Interviewer: The target is an SRPBCC family protein from bacteria: MKPIEVGPVKVEIAAPPGLIFQMLAAIGQGSQKDDERVEVLEERDGEAICDFWTRVPLPAGQGRLVRTRERVRVSPPNRIDYEHLDGPVRGLRETISVGAGSADTSVVTYTGTYDPHGIVDQLRARLLARPLIRSVMRAHFADLRDRAEARAGRSRVFAVDETTN

The starting binder is a nanobody: QVQLQESGGGLVQAGGSLRLSCAASGTLNIYGLTGWYRQAPGKEREFVATISYFGDTEYADSVKGRFTISRDNAKNTVYLQMNSLKPEDTAVYYCAVFHFWDPDTIYWGQGTQVTVSS

Predicted structure:
């Protein structure tokens, strides 16, 4: 059974990579709408076990909060790995990385790999889980972009006062 | 209480057509991944067709071009249009719905017999 590639999902952000990484690595400190939350269950040796409550869009209504239990490993300066321990895509492995973009920007990249268990699970993962995960990641990356650019905009305002223009 | 009710099976000559319906009742929704599976005597249950919440479809190779899956959200119903039927399509056809958030929960219908005569 071939693995299913869930990513890539990318966002270009007008902010320094260090700022973006700090925001990503601050587990449970993100700005959350739609009652999303993170609960840290354990922490040790550069990793954590967390419950994530993520709003998944559905045709009827505002969608539903879905709990996933994930192992999170933060690798400074630019990489975070996630492994789904429990939830609808148990066994999914994901990476978020921060790299250089075009001039004065950074690129945040999501990748993920899922090993399905049989044909039914393959169909579910390919036709339902993958598109839902991609939609959620695009929304989260858009929110990250807005928050990171707002913070970087304050820094650029101070920097512009010191240099030119 | 949630139930799937298949209908539309029967006896048909080779080359003919049938339309299967799968209606969900109670709180069960077909918005997740809904599909058709079939089991011929002495064989394992096999995948036939599926449709996702996004409207994406997938078919077994043996039915591509002959079968079409569709859904009517207002009626909470999924359809399987079966054209150019062959004796090899003879089986009990089962509808199944997979939950969005719990991959271990599968709701199956009782099955409907399709018999294709030579």
């Amino acid at each position: 059974m071939k693995p299913i590639e869930v990513g890539p999902v990318k966002v270009e952000i007008a902010a320094p990579p260090g700022l973006i990484f700090q925001m990503l690595a601050a587990i449970g400190q993100g700005s959350q709408k739609d009652d999303e939350r993170v609960e840290v269950l354990e922490e040790r040796d550069g990793e954590a076990i967390c419950d994530f409550w993520t709003r998944v869009p559905l045709p009827a209504g505002q969608g539903r909060l879905v709990r996933t239990r994930e192992r999170v490993r933060v690798s400074p300066p630019n990489r975070i790995d996630y492994e789904h321990l429990d939830g609808p895509v148990r066994g999914l492995r994901e990476t978020i990385s921060v790299g250089a973009g075009s001039a004065d920007t950074s690129v945040v990249t999501y990748t993920g790999t899922y090993d399905p268990h049989g044909i039914v699970d393959q169909l579910r993962a390919r036709l339902l889980a993958r598109p839902l995960i991609r939609s959620v990641m695009r929304a989260h990356f858009a929110d990250l972009r807005d928050r990171a650019e707002a913070r970087a905009g304050r820094s650029r305002v101070f920097a512009v006062d010191e240099t030119t223009n | 209480q949630v139930q799937l009710q298949e209908s539309g099976g029967g006896l048909v000559q080779a080359g003919g057509s049938l339309r299967l319906s799968c209606a969900a009742s109670g709180t069960l929704n077909i918005y997740g991944l809904t599909g058709w599976y079939r089991q011929a005597p002495g064989k394992e249950r096999e995948f036939v067709a599926t449709i996702s919440y996004f409207g994406d479809t997938e078919y077994a190779d043996s039915v591509k071009g002959r079968f079409t899956i569709s859904r009517d959200n207002a009626k909470n119903t999924v359809y399987l249009q079966m054209n150019s039927l062959k004796p090899e399509d003879t089986a009990v056809y089962y509808c199944a719905v997979f939950h969005f958030w719990d991959p271990d929960t599968i709701y199956w219908g009782q099955g409907t017999q399709v018999t294709v005569s030579s």

How does it sit?

Designer: Every structure and binding change here is computed, not measured. Numbering runs sequentially along each chain. The binder lies against a greasy helical stretch of the target: its L33 and framework Y37 and F47 cover the target's V120, L123, R124 and L127. In CDR2, S52 hydrogen-bonds to the target's L127 backbone and E58 pairs with its R126. CDR3 reaches the target's R64 and P88. Each candidate is compared with the parent, the best design so far.

Interviewer: What's the binding outcome of S52→I with E58→M?

Designer: A predicted reduction, so the parent stays. These CDR2 edits remove the side chains that hydrogen-bond to the target's L127 and form a salt bridge with its R126. The candidate has no reliable pose, and neither edit can be singled out.

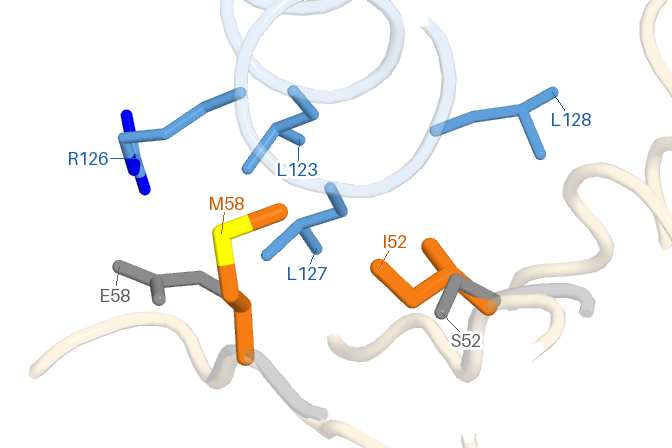
S52→I and E58→M laid onto the parent's pose near target L123, R126 and L127, with old side chains gray, new ones orange and target residues blue. These views use one predicted model apiece and draw its polar contacts as dashes; only those that persist from model to model count as bonds in the text.

Interviewer: I'm worried F54→D with W101→Y might wreck binding. Should I be?

Designer: Yes, binding is predicted to worsen. In the parent, CDR2's F54 rests on the target's P131 and L132, and CDR3's W101 on its L58 and R64. A charge beside nonpolar residues may be costly, but the candidate's placement is too uncertain to tell.

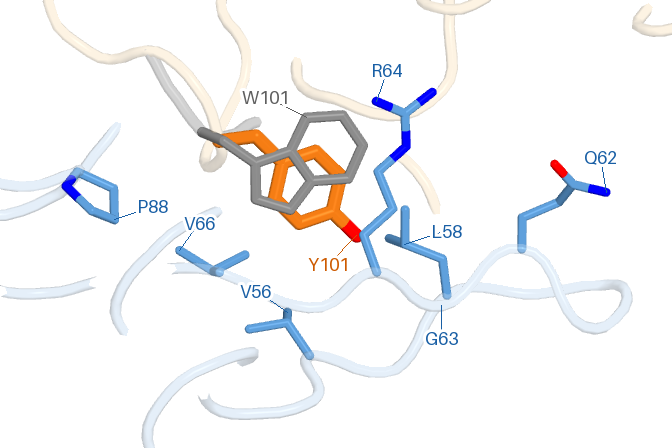
W101→Y near target L58, R64 and V66.

Interviewer: Does G32→T leave the target bound more firmly than the parent does?

Designer: No, less firmly, by prediction. This CDR1 glycine only grazes the target's L128. Threonine adds bulk and restricts the backbone, but without a trustworthy pose, the contacts can't explain the loss.

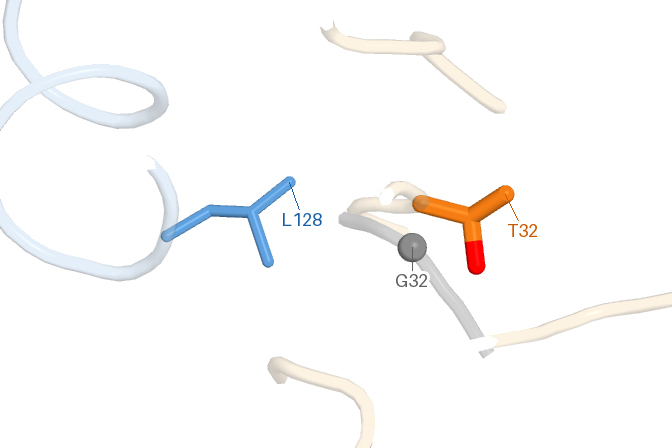
G32→T laid onto the parent's pose beside target L128.

Interviewer: Good or bad for binding: F54→I?

Designer: Neither, as modelled, and the parent stays. The ring lies against the target's P131 and L132, whereas isoleucine just brushes P131. That packing seems to contribute little.

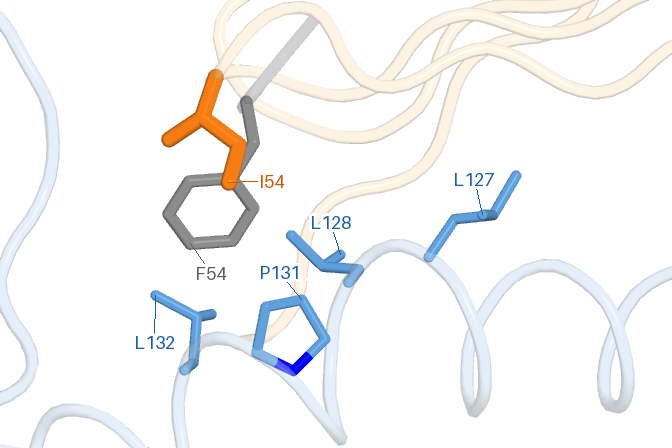
F54→I near target P131 and L132.

Interviewer: Does G32→T with E58→I hurt or help binding?

Designer: It's predicted to help, and this becomes the parent. I58 gives up the salt bridge to the target's R126, keeps L123 and adds L127, plausibly a better match for those helical leucines. T32 still only skims the target's L128. The binder's I30 gains target L132, and Y31 gains V56 and a hydrogen bond to the P57 backbone, while Y53 and F54 lose contacts. Since G32→T alone fares worse, the benefit seems to need I58, by itself or in combination.

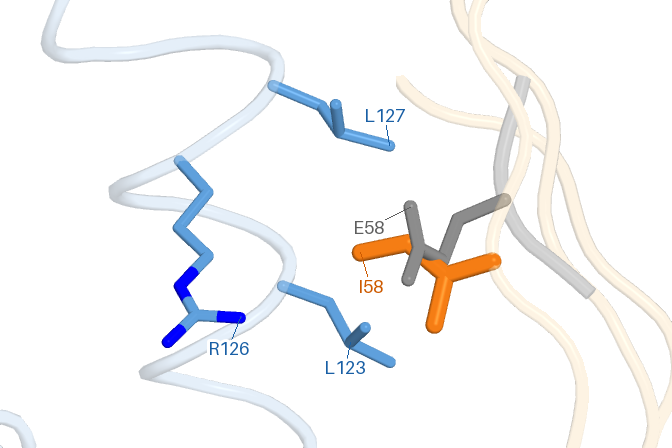
E58→I near target L123, R126 and L127.

Interviewer: Does F98→T weaken binding?

Designer: No, it strengthens predicted binding and is carried forward. Threonine at this CDR3 position keeps the target's V120 and adds R124. Around it, the binder's F100 forms a backbone hydrogen bond to R124, D104 forms a salt bridge with the target's R90, and I106 meets V120. The binder's I30 and F100 lose target L132 and L128, respectively. Removing the ring may let CDR3 settle against the helix.

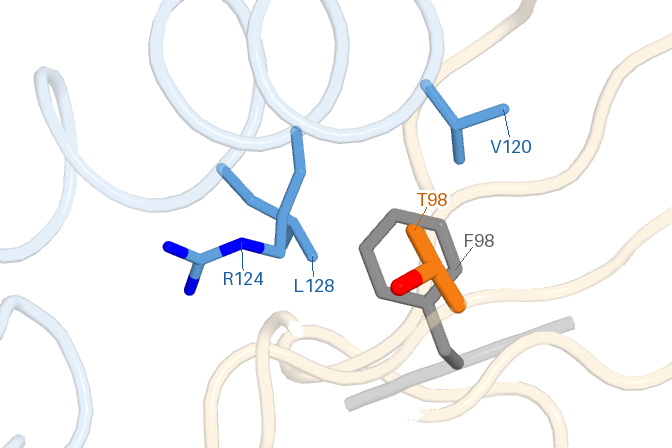
F98→T near target V120, R124 and L128.

Interviewer: What happens to binding with L33→I and T98→Y?

Designer: A reduction is expected. CDR1's L33 spans the target's L123, L127 and L128; isoleucine keeps only L128 and picks up R124. Y98 touches the same residues as threonine, but the binder's Y37 loses target V120. Either altered branching at 33 or the returning ring at 98 could disturb the fit.

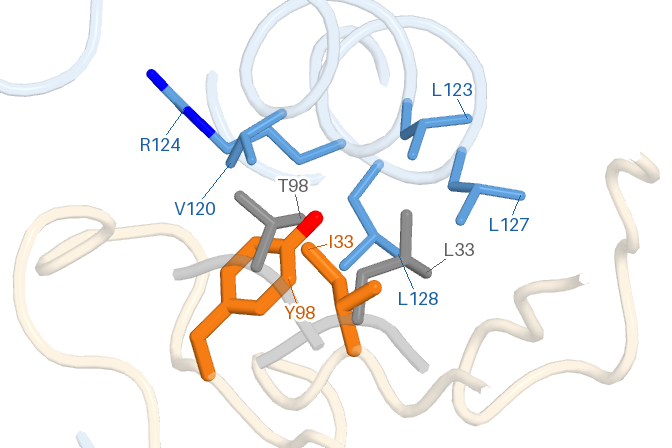
L33→I and T98→Y near target V120, L123, R124, L127 and L128.

Interviewer: Should I worry about Y31→R with F100→Y?

Designer: Yes, the prediction is weaker binding. Y31 hydrogen-bonds to the backbone of the target's V56 and P57 and nestles against V56, L58 and L132. Arginine loses all that, merely grazing A60. Y100 retains phenylalanine's contacts, including target P88, A129 and L132, and adds V56 and L128. That points toward position 31, though the edits aren't separated.

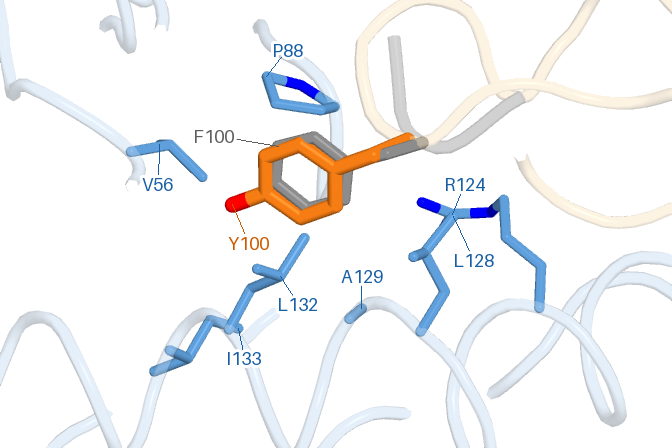
F100→Y near target V56, P88, A129 and L132.

Interviewer: I'm curious whether T50→N with D104→Q holds the target more firmly.

Designer: No, less firmly in the model. CDR2's position 50 touches the target's L123 either way. Neutral Q104 loses the salt bridge to target R90 and finds no lasting partner, while T98 slips off V120 and R124. The missing charge is a plausible cause, but N50 may contribute.

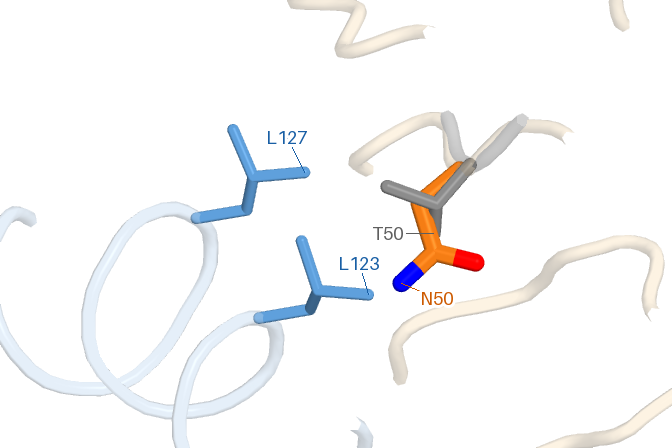
T50→N near target L123 and L127.

Interviewer: Is S52→F with P103→F good or bad for binding?

Designer: Bad, by a large predicted margin. In the parent, S52 now only brushes the target's L127, and CDR3's P103 sits against its P88 and R124. The new rings may crowd the interface, but no dependable pose emerges to show it.

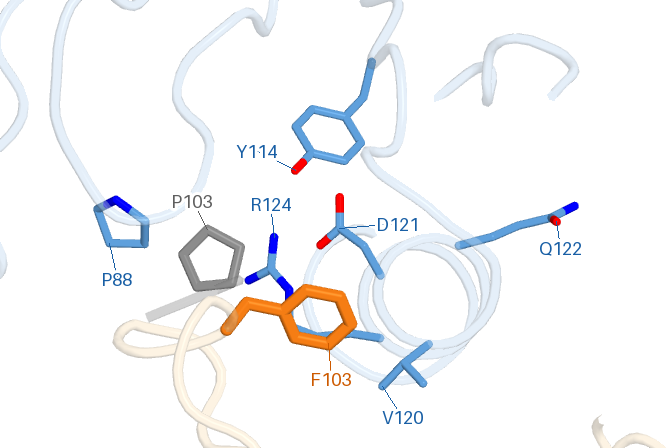
P103→F laid onto the parent's pose near target P88 and R124.

Interviewer: Say whether P103→L hurts or helps binding.

Designer: Neither, by prediction, so proline stays. Leucine trades the target's P88 and R124 for R90. Proline's rigid ring appears dispensable here.

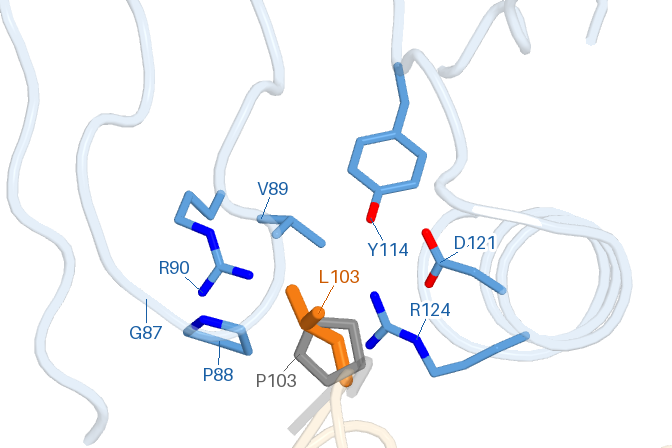
P103→L near target P88, R90 and R124.

Interviewer: Does P103→M weaken binding?

Designer: No, predicted binding looks unaffected, and the parent is unchanged. Methionine also leaves the target's P88 and R124, reaching V89, R90 and H117 instead. Touching different residues needn't bring any gain.

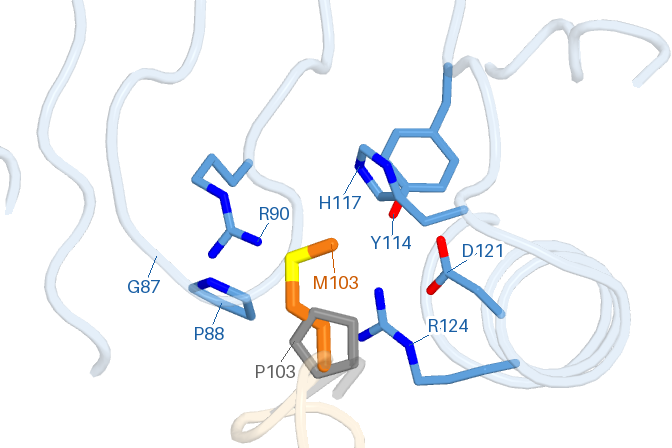
P103→M near target P88, R90, H117 and R124.

Interviewer: What's the outcome for L33→F?

Designer: A large reduction in predicted binding. Phenylalanine keeps the target's L123 and L128 but exchanges L127 for R124, and the binder's F100 gains L128. That modest reshuffle doesn't explain so steep a drop. Isoleucine here also loses L127, so leucine's shape may fit this helix particularly well.

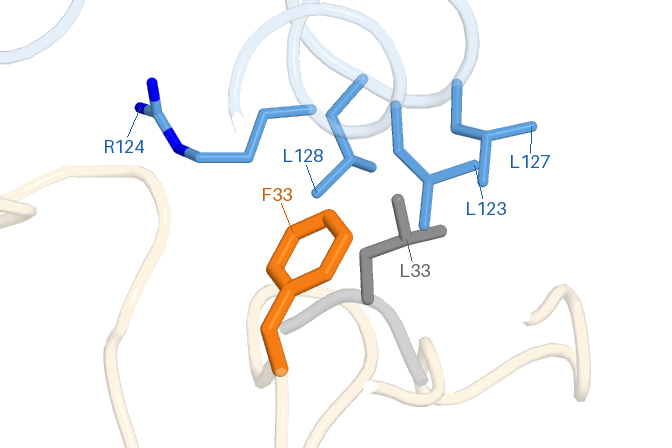
L33→F near target L123, R124, L127 and L128.

Interviewer: Might L33→F with I58→V wreck binding?

Designer: Yes, it's predicted to be far worse, with no clear pose. In the parent, both binder residues lean on the target's L123 and L127. Valine has less reach than isoleucine, but F33 alone already causes a large loss, so V58's share is unknown.

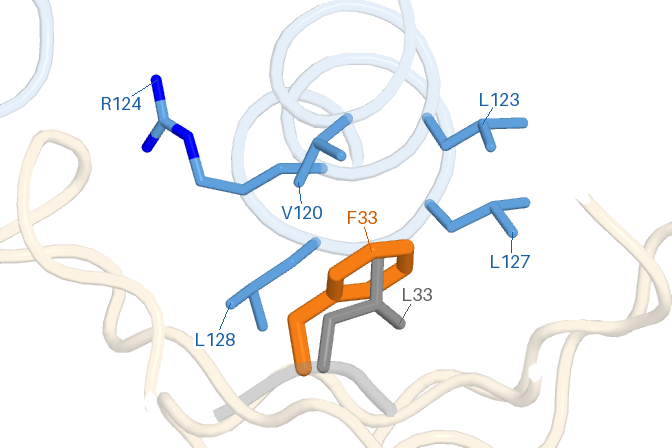
L33→F near target V120, L123, L127 and L128.

Interviewer: Would Y31→I with S52→M bind the target more firmly?

Designer: No, much less firmly, according to the model. Isoleucine lacks the ring and hydroxyl that Y31 brings to the target's V56, P57 and L58, and methionine adds length beside its L127. The pose is unresolved, so either could be responsible.

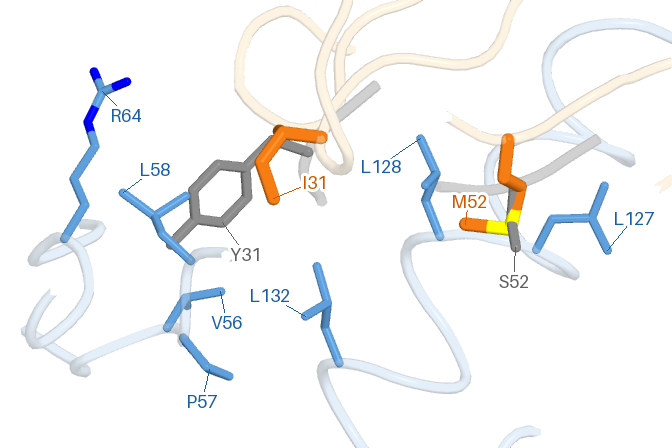
Y31→I and S52→M near target V56, P57, L58 and L127.

Interviewer: Good or bad: S52→R with I106→L?

Designer: Bad, with a large predicted drop. Where serine makes only glancing contact, R52 hydrogen-bonds to the target's L127 backbone and lies against L127 and L128. CDR3's L106 keeps target V120. The contacts don't account for the loss, though a long cation may suit this leucine-rich, arginine-bearing helix poorly.

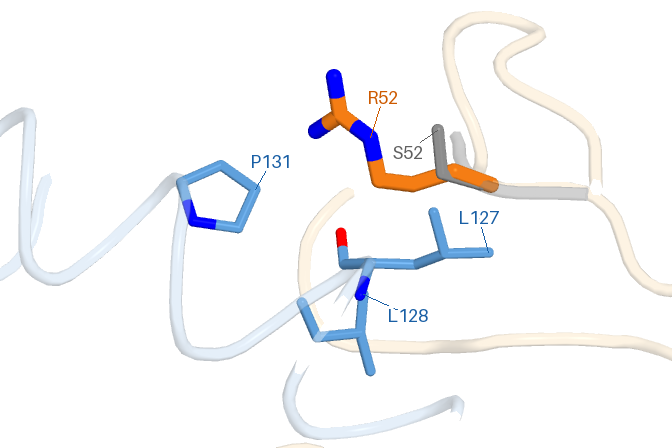
S52→R near target L127, L128 and P131.

Interviewer: Does S52→N with W101→D help or hurt?

Designer: It helps predicted binding and becomes the parent. N52 touches the target's L127 and hydrogen-bonds to its backbone with a shorter, uncharged side chain than arginine's. D101 replaces tryptophan's packing on the target's R64 and V66 with a salt bridge to R64. The binder's F100 regains target L128, while Y31 loses L132 and T98 loses V120. Both new polar interactions look useful, but the credit can't be divided.

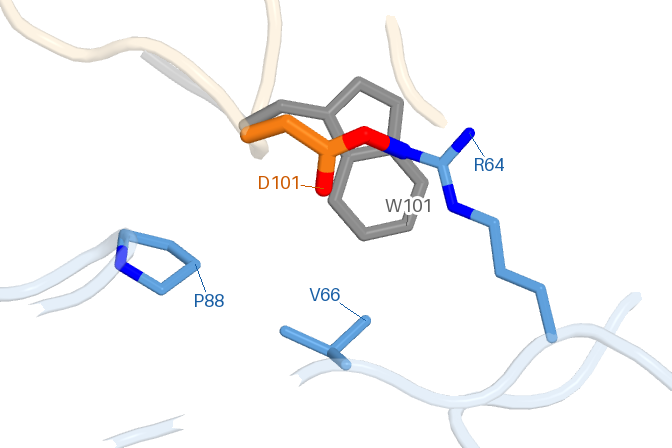
W101→D near target R64, V66 and P88.

Interviewer: Which design comes out best overall?

Designer: That one, carrying G32→T, S52→N, E58→I, F98→T and W101→D. Its modelled interface is confident, and its predicted binding is far better than the start's.

Its sequence is: QVQLQESGGGLVQAGGSLRLSCAASGTLNIYTLTGWYRQAPGKEREFVATINYFGDTIYADSVKGRFTISRDNAKNTVYLQMNSLKPEDTAVYYCAVTHFDDPDTIYWGQGTQVTVSS

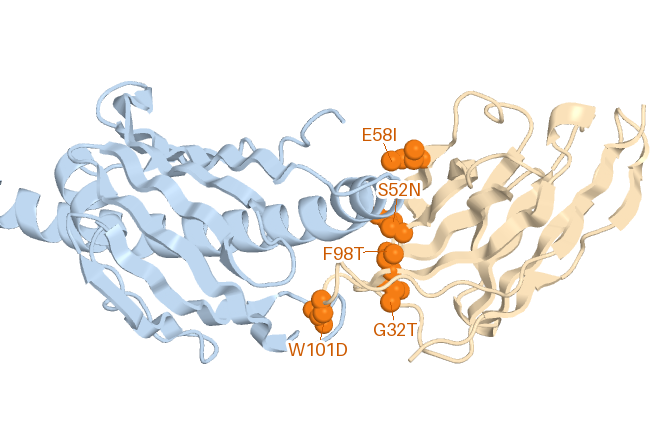
The whole final complex, with the target pale blue, the binder pale orange and side chains that differ from the start as orange spheres.

Interviewer: What does this target want from a binder?

Designer: The predictions favor well-fitted nonpolar side chains along the target's helical surface from V120 to L128. The binder's L33 and I58 cover L123 and L127, supported by Y37, F47, T50 and I106. Small threonine at 98 is preferred to phenylalanine, while the binder's F100 keeps a ring against the target's P88, A129 and L132.

Around that core, they favor specific polar partners: the binder's Y31 for the target's V56 and P57 backbone, N52 for its L127 backbone, and the acidic D101 and D104 for its R64 and R90. Those preferences rest mostly on paired edits. The binder's positions 54 and 103 tolerate the aliphatic replacements tried, without gain.

The clearest thing to avoid is phenylalanine at 33. Candidates that replace Y31, neutralize D104 or put a bulky side chain at 52 also fare worse in prediction, though always alongside another edit. Fit and chemical match seem to matter more here than simply touching more of the target.